The target is a tail protein from a viral metagenome, possibly a single domain of it.

Target sequence: MSFDKKQITDFTERILKRSGMYSHEALDQMLKTLAQESHFGTYLYQRGGGPAKGPWQVEVGNEKDIWKNYLTGQSELVAAIKEITGVTGPNPDALEGDLRYNLIMARITYRRKRPRLPPVGATIEQAHYWKKHYNTFAGKGTIEEFIANSKKYLGV

Starting binder: SNEEELRRVAREVFGGSSESDFEFVMKRLEQLREMGFTDEEMLEVLRNGKNWEEFDEVTLEILRRKEQ

The predicted pose of the binder on its target:
Amino acid sequence: MSFDKKQITDFTERILKRSGMYSHEALDQMLKTLAQESHFGTYLYQRGGGPAKGPWQVEVGNEKDIWKNYLTGQSELVAAIKEITGVTGPNPDALEGDLRYNLIMARITYRRKRPRLPPVGATIEQAHYWKKHYNTFAGKGTIEEFIANSKKYLGV
Amino acid sequence: SNEEELRRVAREVFGGSSESDFEFVMKRLEQLREMGFTDEEMLEVLRNGKNWEEFDEVTLEILRRKEQ
């Protein structure tokens, strides 16, 4: 059982806007990342174990690094995270259990490392971007999986 | 057969040092076939993608061609 496409799209757009991290490109990338990482919300933690949490599969080590090395210079974003989620520092329980916080941390993973996302609808380029900046070459996910899951869950 | 050639080249490029790398590349080739790659396209990926980054880049180039 996966997320309802309309509801999670509306939710993702709303949270991206509230956190000040919205663009058409960000919405499209985040929905495809959701399709890849958890089969559109089918599971909340990595099957077989591991450090990835929530439907966007953010690793607890990445969460810690974001707070330590990115958010210390981002006072407005920190204030928005607190307003939206109540979280003020690394919180793996919230990373798994608060969909808003999981999405925000996933979006920051892209935002901190790369200033430009691929265009809306450019699934091939989006798969490459995800592999380089989210999953990385050390991760076991593949660009062909990303493309296939984007088609399966989003119709693209 | 073309499948025997694919397996032979996959083992040559990725399987020489690791059986798990060979199994992973064979899984990836099946995914490419399901996406509509021909055996010739899969051989192009293997022969020009000698590491995982190059594998991905050649795969992306072929996907762009197929969208035309």
């Amino acid at each position: 059982m996966s997320f309802d496409k309309k509801q999670i799209t509306d939710f993702t757009e709303r949270i991206l806007k509230r956190s000040g991290m919205y663009s058409h490109e960000a919405l499209d990338q985040m929905l495809k990342t959701l399709a890849q990482e958890s089969h559109f919300g089918t599971y909340l933690y990595q099957r077989g174990g591991g450090p990835a949490k929530g439907p966007w599969q953010v690793e607890v080590g990445n969460e810690k690094d974001i707070w330590k090395n990115y958010l210390t210079g981002q006072s407005e974003l920190v204030a928005a995270i607190k307003e939206i989620t109540g979280v003020t520092g690394p919180n793996p329980d919230a990373l798994e259990g608060d969909l808003r916080y999981n999405l925000i941390m996933a979006r920051i993973t892209y935002r901190r490392k790369r200033p430009r996302l691929p265009p809306v609808g450019a699934t091939i380029e989006q798969a490459h971007y995800w592999k380089k900046h989210y999953n990385t070459f050390a991760g076991k996910g593949t660009i062909e999986e990303f493309i296939a899951n984007s088609k399966k869950y989003l119709g693209v | 057969s073309n499948e025997e050639e694919l397996r032979r080249v996959a083992r040559e490029v990725f399987g020489g040092s690791s059986e798990s790398d060979f199994e992973f590349v064979m899984k990836r080739l099946e995914q490419l076939r399901e996406m509509g790659f021909t055996d010739e396209e899969m051989l192009e990926v293997l022969r020009n993608g000698k590491n995982w980054e190059e594998f991905d880049e050649v795969t992306l180039e072929i996907l762009r061609r197929k969208e035309q």

All structures and outcomes here are computed by a prediction model, not measured, and real binding may differ.

Q: The first design is E53->A/E67->V, both in the binder's fourth helix. E53 has no steady contact with the target, while E67 rests against the target's I124. What happens?

A: The design ranks far worse than its parent, the best design so far, and the model cannot place it with confidence. Valine is short and a poor helix former, so it may cover I124 less well, but either substitution could be responsible.

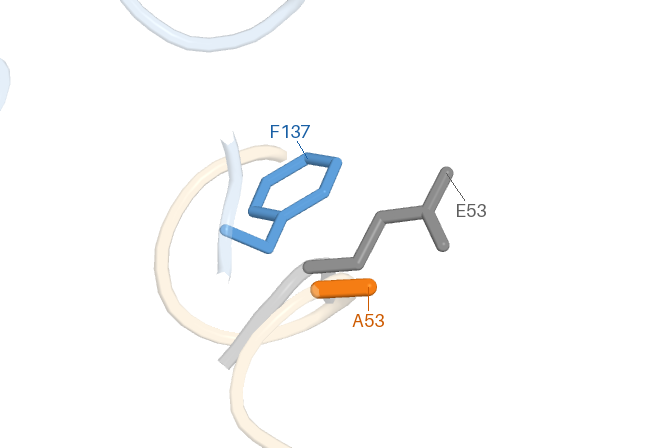
E53->A near the target's F137, overlaid on the parent's pose, with the old side chain gray, the new one orange and target residues blue, as in all close-ups. Throughout, dashed lines are the polar contacts of just the one model drawn; a bond that most other predictions lack is treated as absent in the text.

Q: In the binder's second helix, R28 lies against the target's T142 and forms a salt bridge with E144. Q31 touches E144 and hydrogen bonds to T142 and E145. How does R28->H/Q31->K fare?

A: Predicted binding is much weaker, with no reliable pose. Histidine is shorter than arginine and mostly uncharged, so it probably cannot keep the salt bridge, although this pair does not separate the two effects.

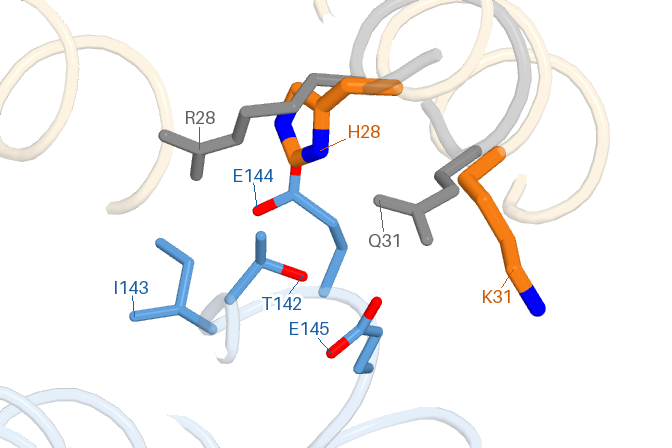
R28->H/Q31->K on the parent's pose, with target T142, E144 and E145.

Q: L60, in the binder's fourth helix, sits against the target's I124, H128 and I143. What does L60->V do?

A: The modelled interface improves, and this design becomes the parent. V60 keeps I124 and H128, though it loses I143 in this model. A more compact hydrophobic side chain may fit more comfortably between these target helices.

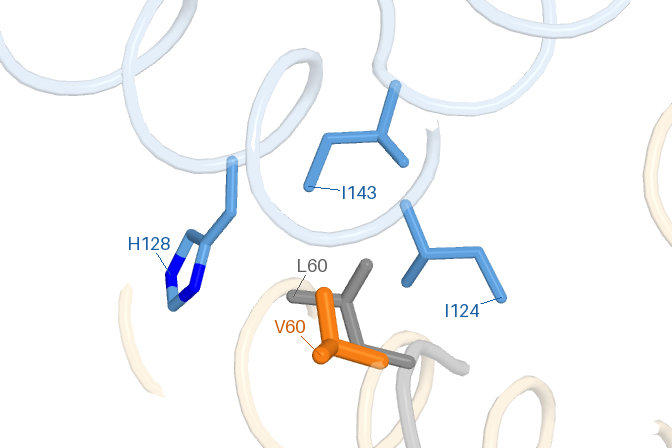
L60->V with target I124, H128 and I143.

Q: F55, in the same binder helix, only grazes the target's E144. What follows from F55->R?

A: It ranks far worse. R55 finds no steady partner on the target, and a salt bridge from binder K27 to target E145 disappears. The phenylalanine may help hold the binder's own helices together, a job that suits a charged side chain poorly.

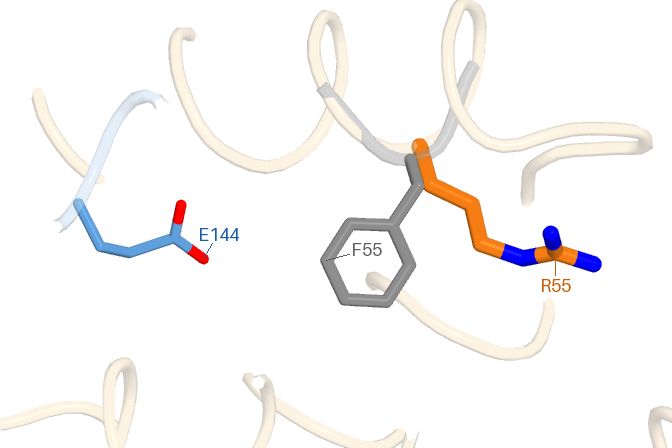
F55->R with target E144.

Q: Binder D56 leans on the target's I143, and binder L63 on I124. What comes of D56->M/L63->K?

A: The modelled interface deteriorates sharply, leaving the binder's position uncertain. Lysine brings a charge to a hydrophobic contact, which is a plausible cause, but the loss of the aspartate may matter too.

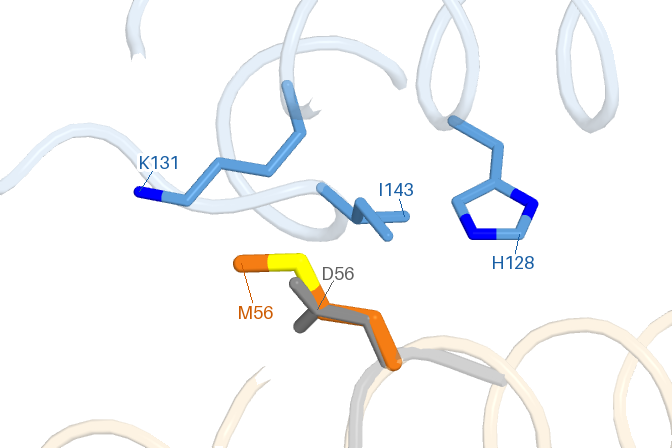
D56->M on the parent's pose, with target H128, K131 and I143.

Q: Binder L63 and E67 lie one helical turn apart, and both touch the target's I124. How does the mild-looking L63->I/E67->Q compare?

A: Predicted binding is far weaker, and no dependable pose emerges. Isoleucine branches closer to the backbone than leucine, and glutamine drops a negative charge. Shape, charge or both may matter here.

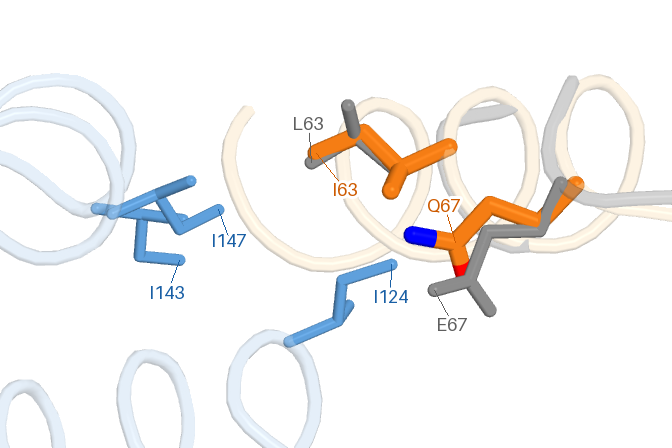
L63->I/E67->Q on the parent's pose, with target I124, I143 and I147.

Q: What about L63->D alone, replacing the binder leucine that meets the target's I124?

A: This design ranks much worse and cannot be docked with confidence. As a single substitution, it shows that position 63 matters. A short, charged aspartate probably cannot cover I124, and would be costly to shield from water.

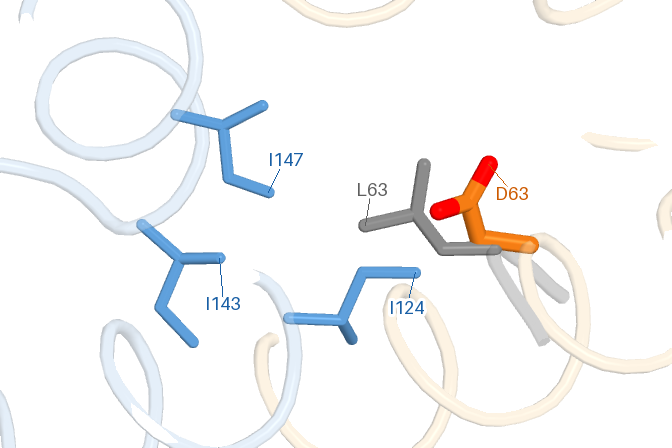
L63->D on the parent's pose, with target I124, I143 and I147.

Q: Binder Q31 contacts the target's T142, E144 and E145, and binder R64, in the fourth helix, lies against E125 in a salt bridge. What is the effect of Q31->Y/R64->G?

A: The design ranks about the same, and the parent stays. The binder adopts a different pose, however. Y31 hydrogen bonds to the backbone of target R116 and packs against R116, L117, P118, P119 and E125, while G64 makes no steady contact. The aromatic ring may suit this proline-rich stretch, but the tie says little about either substitution at the original site.

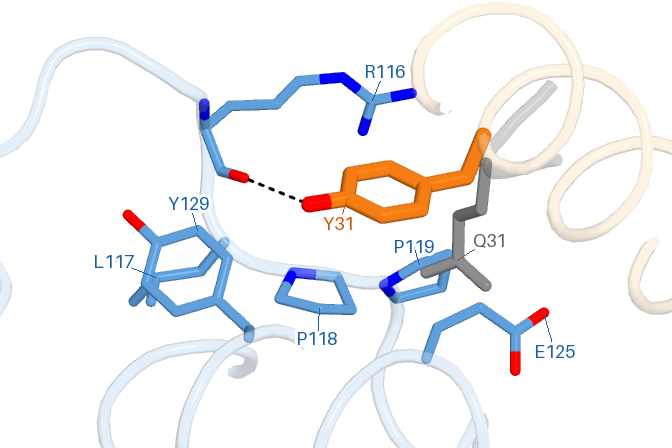
Q31->Y with the old binder laid onto the new pose, showing target R116, L117, P118, P119 and E125.

Q: Binder G16 sits in a loop with no steady target contact, and Q31 hydrogen bonds to the target's T142 and E145 while touching E144. Where does G16->K/Q31->K lead?

A: Predicted binding is stronger, and both lysines join V60 in the new parent. K16 makes no steady contact. K31 still touches E144, but the hydrogen bonds are gone, as is the salt bridge from binder K27 to E145, so the contacts do not explain the gain. Extra positive charge may suit this acidic patch, though neither lysine can be credited alone. The result also points to H28 as the likelier problem in R28->H/Q31->K.

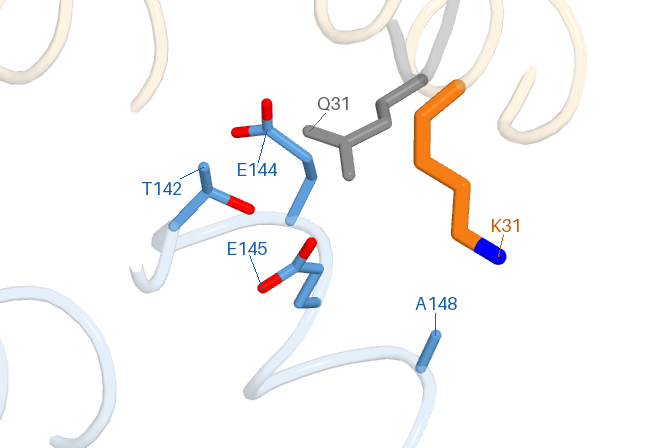
Q31->K with target T142, E144, E145 and A148.

Q: Binder R28 still meets the target's T142 and pairs with E144, while E57, in the binder's fourth helix, only brushes H128. How does R28->L/E57->T do?

A: The modelled interface deteriorates greatly, with no trustworthy placement. Leucine cannot form the salt bridge, which is the likely loss, although threonine may also unsettle its helix.

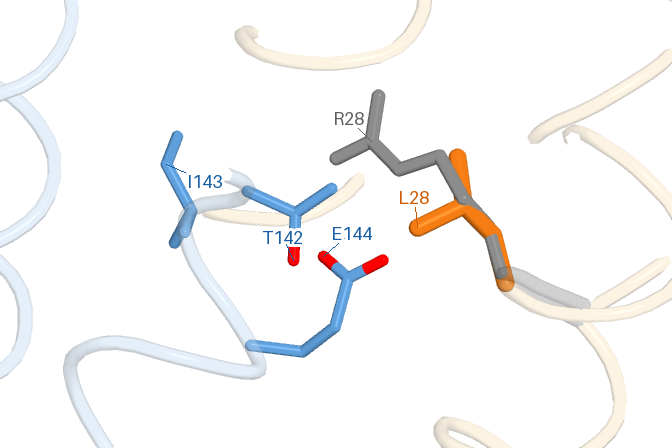
R28->L on the parent's pose, with target T142, I143 and E144.

Q: Suppose the only substitution is R28->Y, at that same contact with the target's T142 and E144. What then?

A: It ranks far worse, again without a confident pose, and this time position 28 alone is responsible. Tyrosine offers bulk and a hydroxyl but no positive charge. Together with the histidine and leucine designs, this suggests that E144 needs arginine's charge and reach.

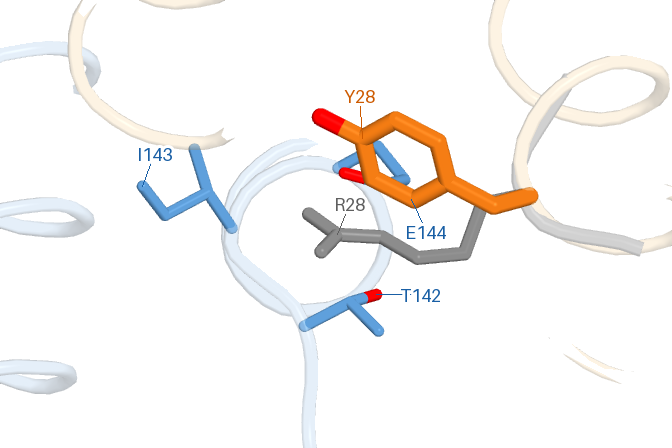
R28->Y on the parent's pose, with target T142, I143 and E144.

Q: M35, in the binder's second helix, lies across the target's E144 and I147. F37, in the following loop, has no steady target contact. What does M35->Y/F37->M bring?

A: Much weaker binding is predicted, and the pose is uncertain. A rigid ring may not fit where flexible methionine does, or losing F37 may disturb the binder's own packing.

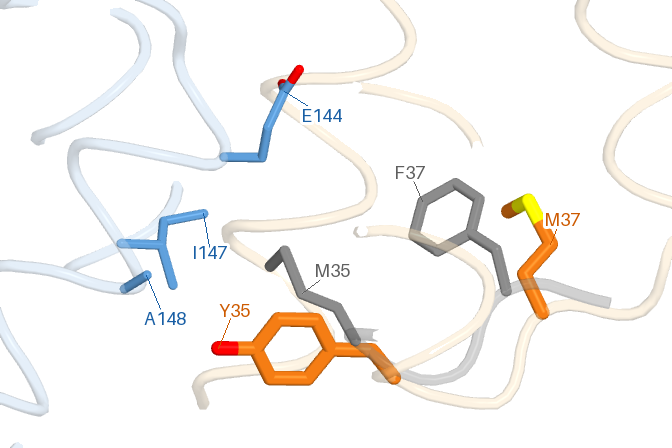
M35->Y/F37->M on the parent's pose, with target E144, I147 and A148.

Q: Binder R28 and R64 form salt bridges with the target's E144 and E125, respectively. What happens with R28->Y/R64->K?

A: The design ranks far worse and has no reliable pose. R28->Y does this by itself, so all that can be said of K64 is that it does not rescue the design.

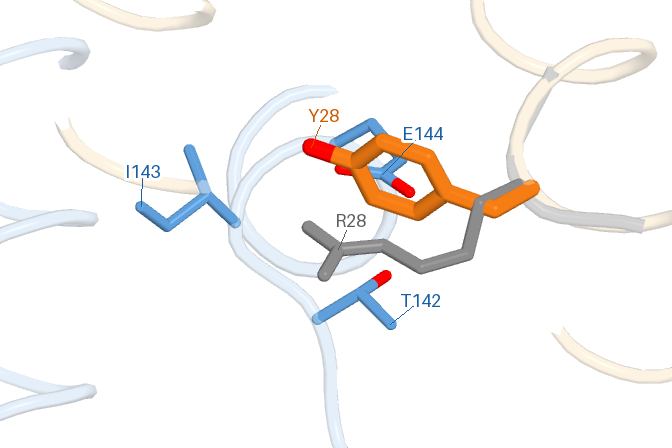
R28->Y on the parent's pose, with target T142, I143 and E144.

Q: L32, in the binder's second helix, packs against the target's E144, and binder D56 against I143. How does L32->G/D56->M turn out?

A: The modelled interface deteriorates severely, and the binder is not placed with any certainty. Glycine removes the packing side chain and tends to loosen a helix. M56 also appears in an earlier poor design, so it remains a suspect.

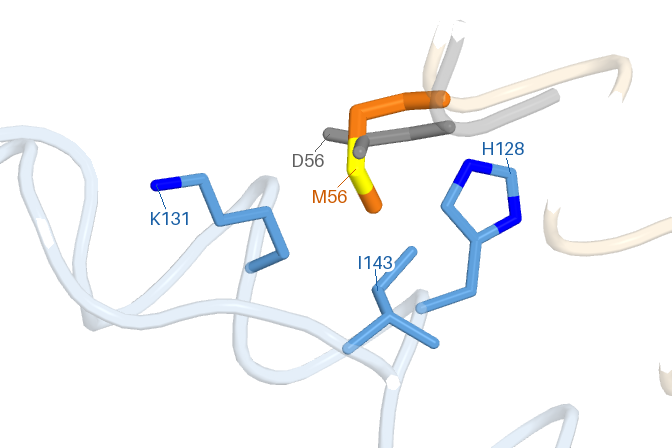
D56->M on the parent's pose, with target H128, K131 and I143.

Q: Binder K31 touches the target's E144, and binder D56 touches I143. What is the result of K31->E/D56->E?

A: Predicted binding is far weaker, with no convincing pose. E31 would put a negative charge beside the target's E144 and E145, making repulsion a likely cause. The longer side chain at 56 could also contribute.

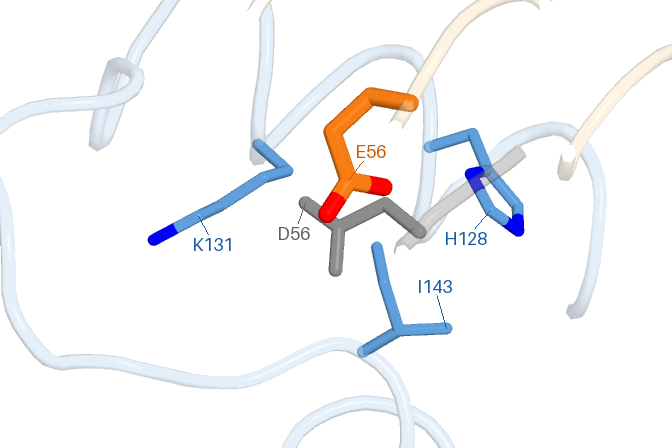
D56->E with target H128, K131 and I143.

Q: In the current parent, binder V60 touches the target's I124, H128 and I143. What does one more carbon, V60->I, do?

A: Predicted binding is essentially unchanged, and V60 stays. I60 meets the same three residues. Valine and isoleucine both branch next to the backbone, unlike leucine, so that shape may matter more here than size.

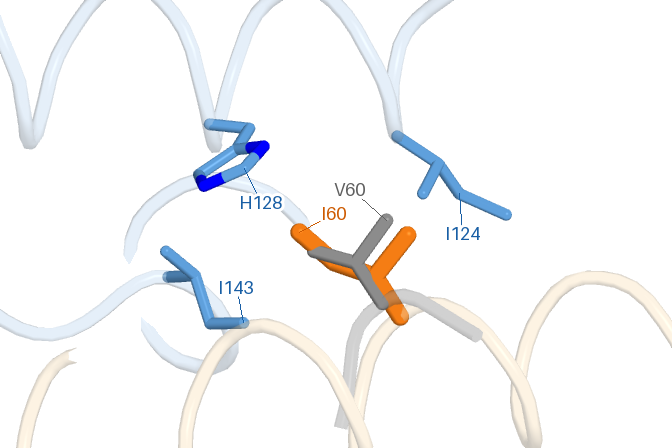
V60->I with target I124, H128 and I143.

Q: Binder D56 and E67 contact the target's I143 and I124, respectively. How does D56->W/E67->I rank?

A: Far worse, and the model settles on no confident pose. Hydrophobic replacements might seem natural beside two isoleucines, but tryptophan may crowd the site, and both acids may help through their charge. The two effects cannot be separated.

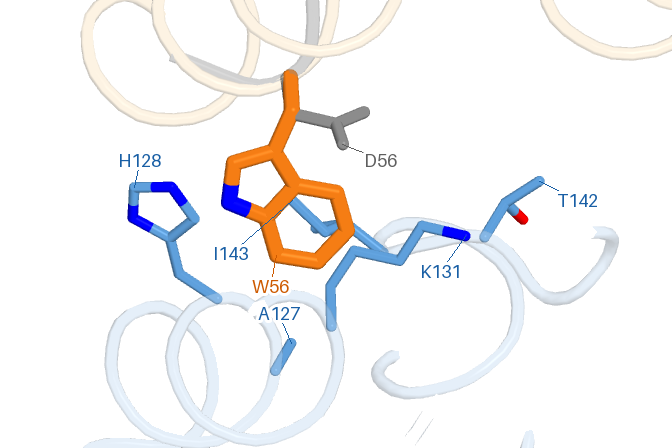
D56->W on the parent's pose, with target H128, K131 and I143.

Q: Binder L32 rests against the target's acidic E144. What does L32->K change?

A: The modelled interface deteriorates, though less than in many earlier designs. K32 keeps the contact and even adds a salt bridge to E144. That glutamate already pairs with binder R28, so a second partner may not repay the loss of leucine's hydrophobic packing.

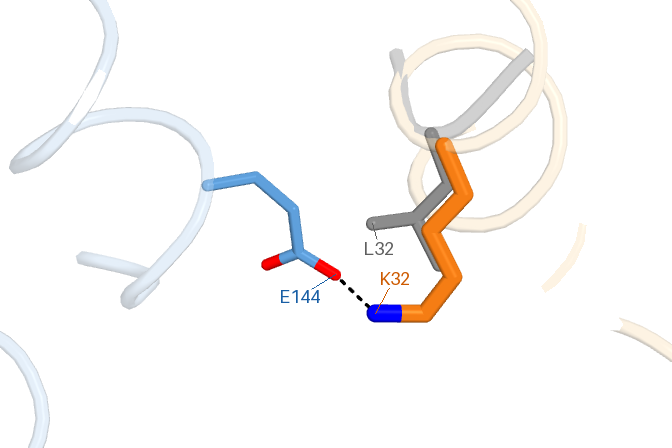
L32->K with target E144.

The best design overall carries G16->K/Q31->K/L60->V. It ranks far better than the start, and its interface is predicted with confidence.

Final binder: SNEEELRRVAREVFGKSSESDFEFVMKRLEKLREMGFTDEEMLEVLRNGKNWEEFDEVTVEILRRKEQ

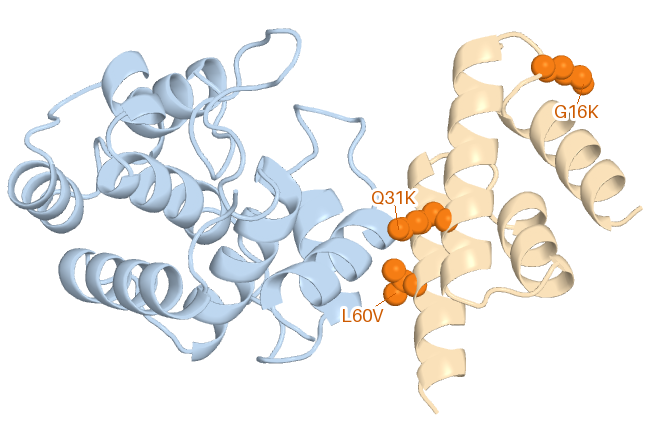
The final complex, with the target pale blue, the binder pale orange and the side chains that differ from the start as orange spheres.

The predictions favor a binder that meets this target with two helices. Its second helix covers the target's T142, E144 and I147 through F24, R28, K31, L32 and M35. Arginine at 28 is the clearest preference. Lysine appears to suit 31, and leucine is preferred to lysine at 32, even at the cost of a salt bridge.

The binder's fourth helix covers the target's I124, H128 and I143, favoring valine or isoleucine at 60 and leucine at 63, while R64 pairs with the target's E125. Binder M35, D56 and E67 are safest left alone, although they are only ever changed alongside another position. The predictions argue against neutral replacements for R28, a charge at 63 and, more tentatively, an acid at 31. They also disfavor arginine in place of F55, even though that residue has almost no contact with the target.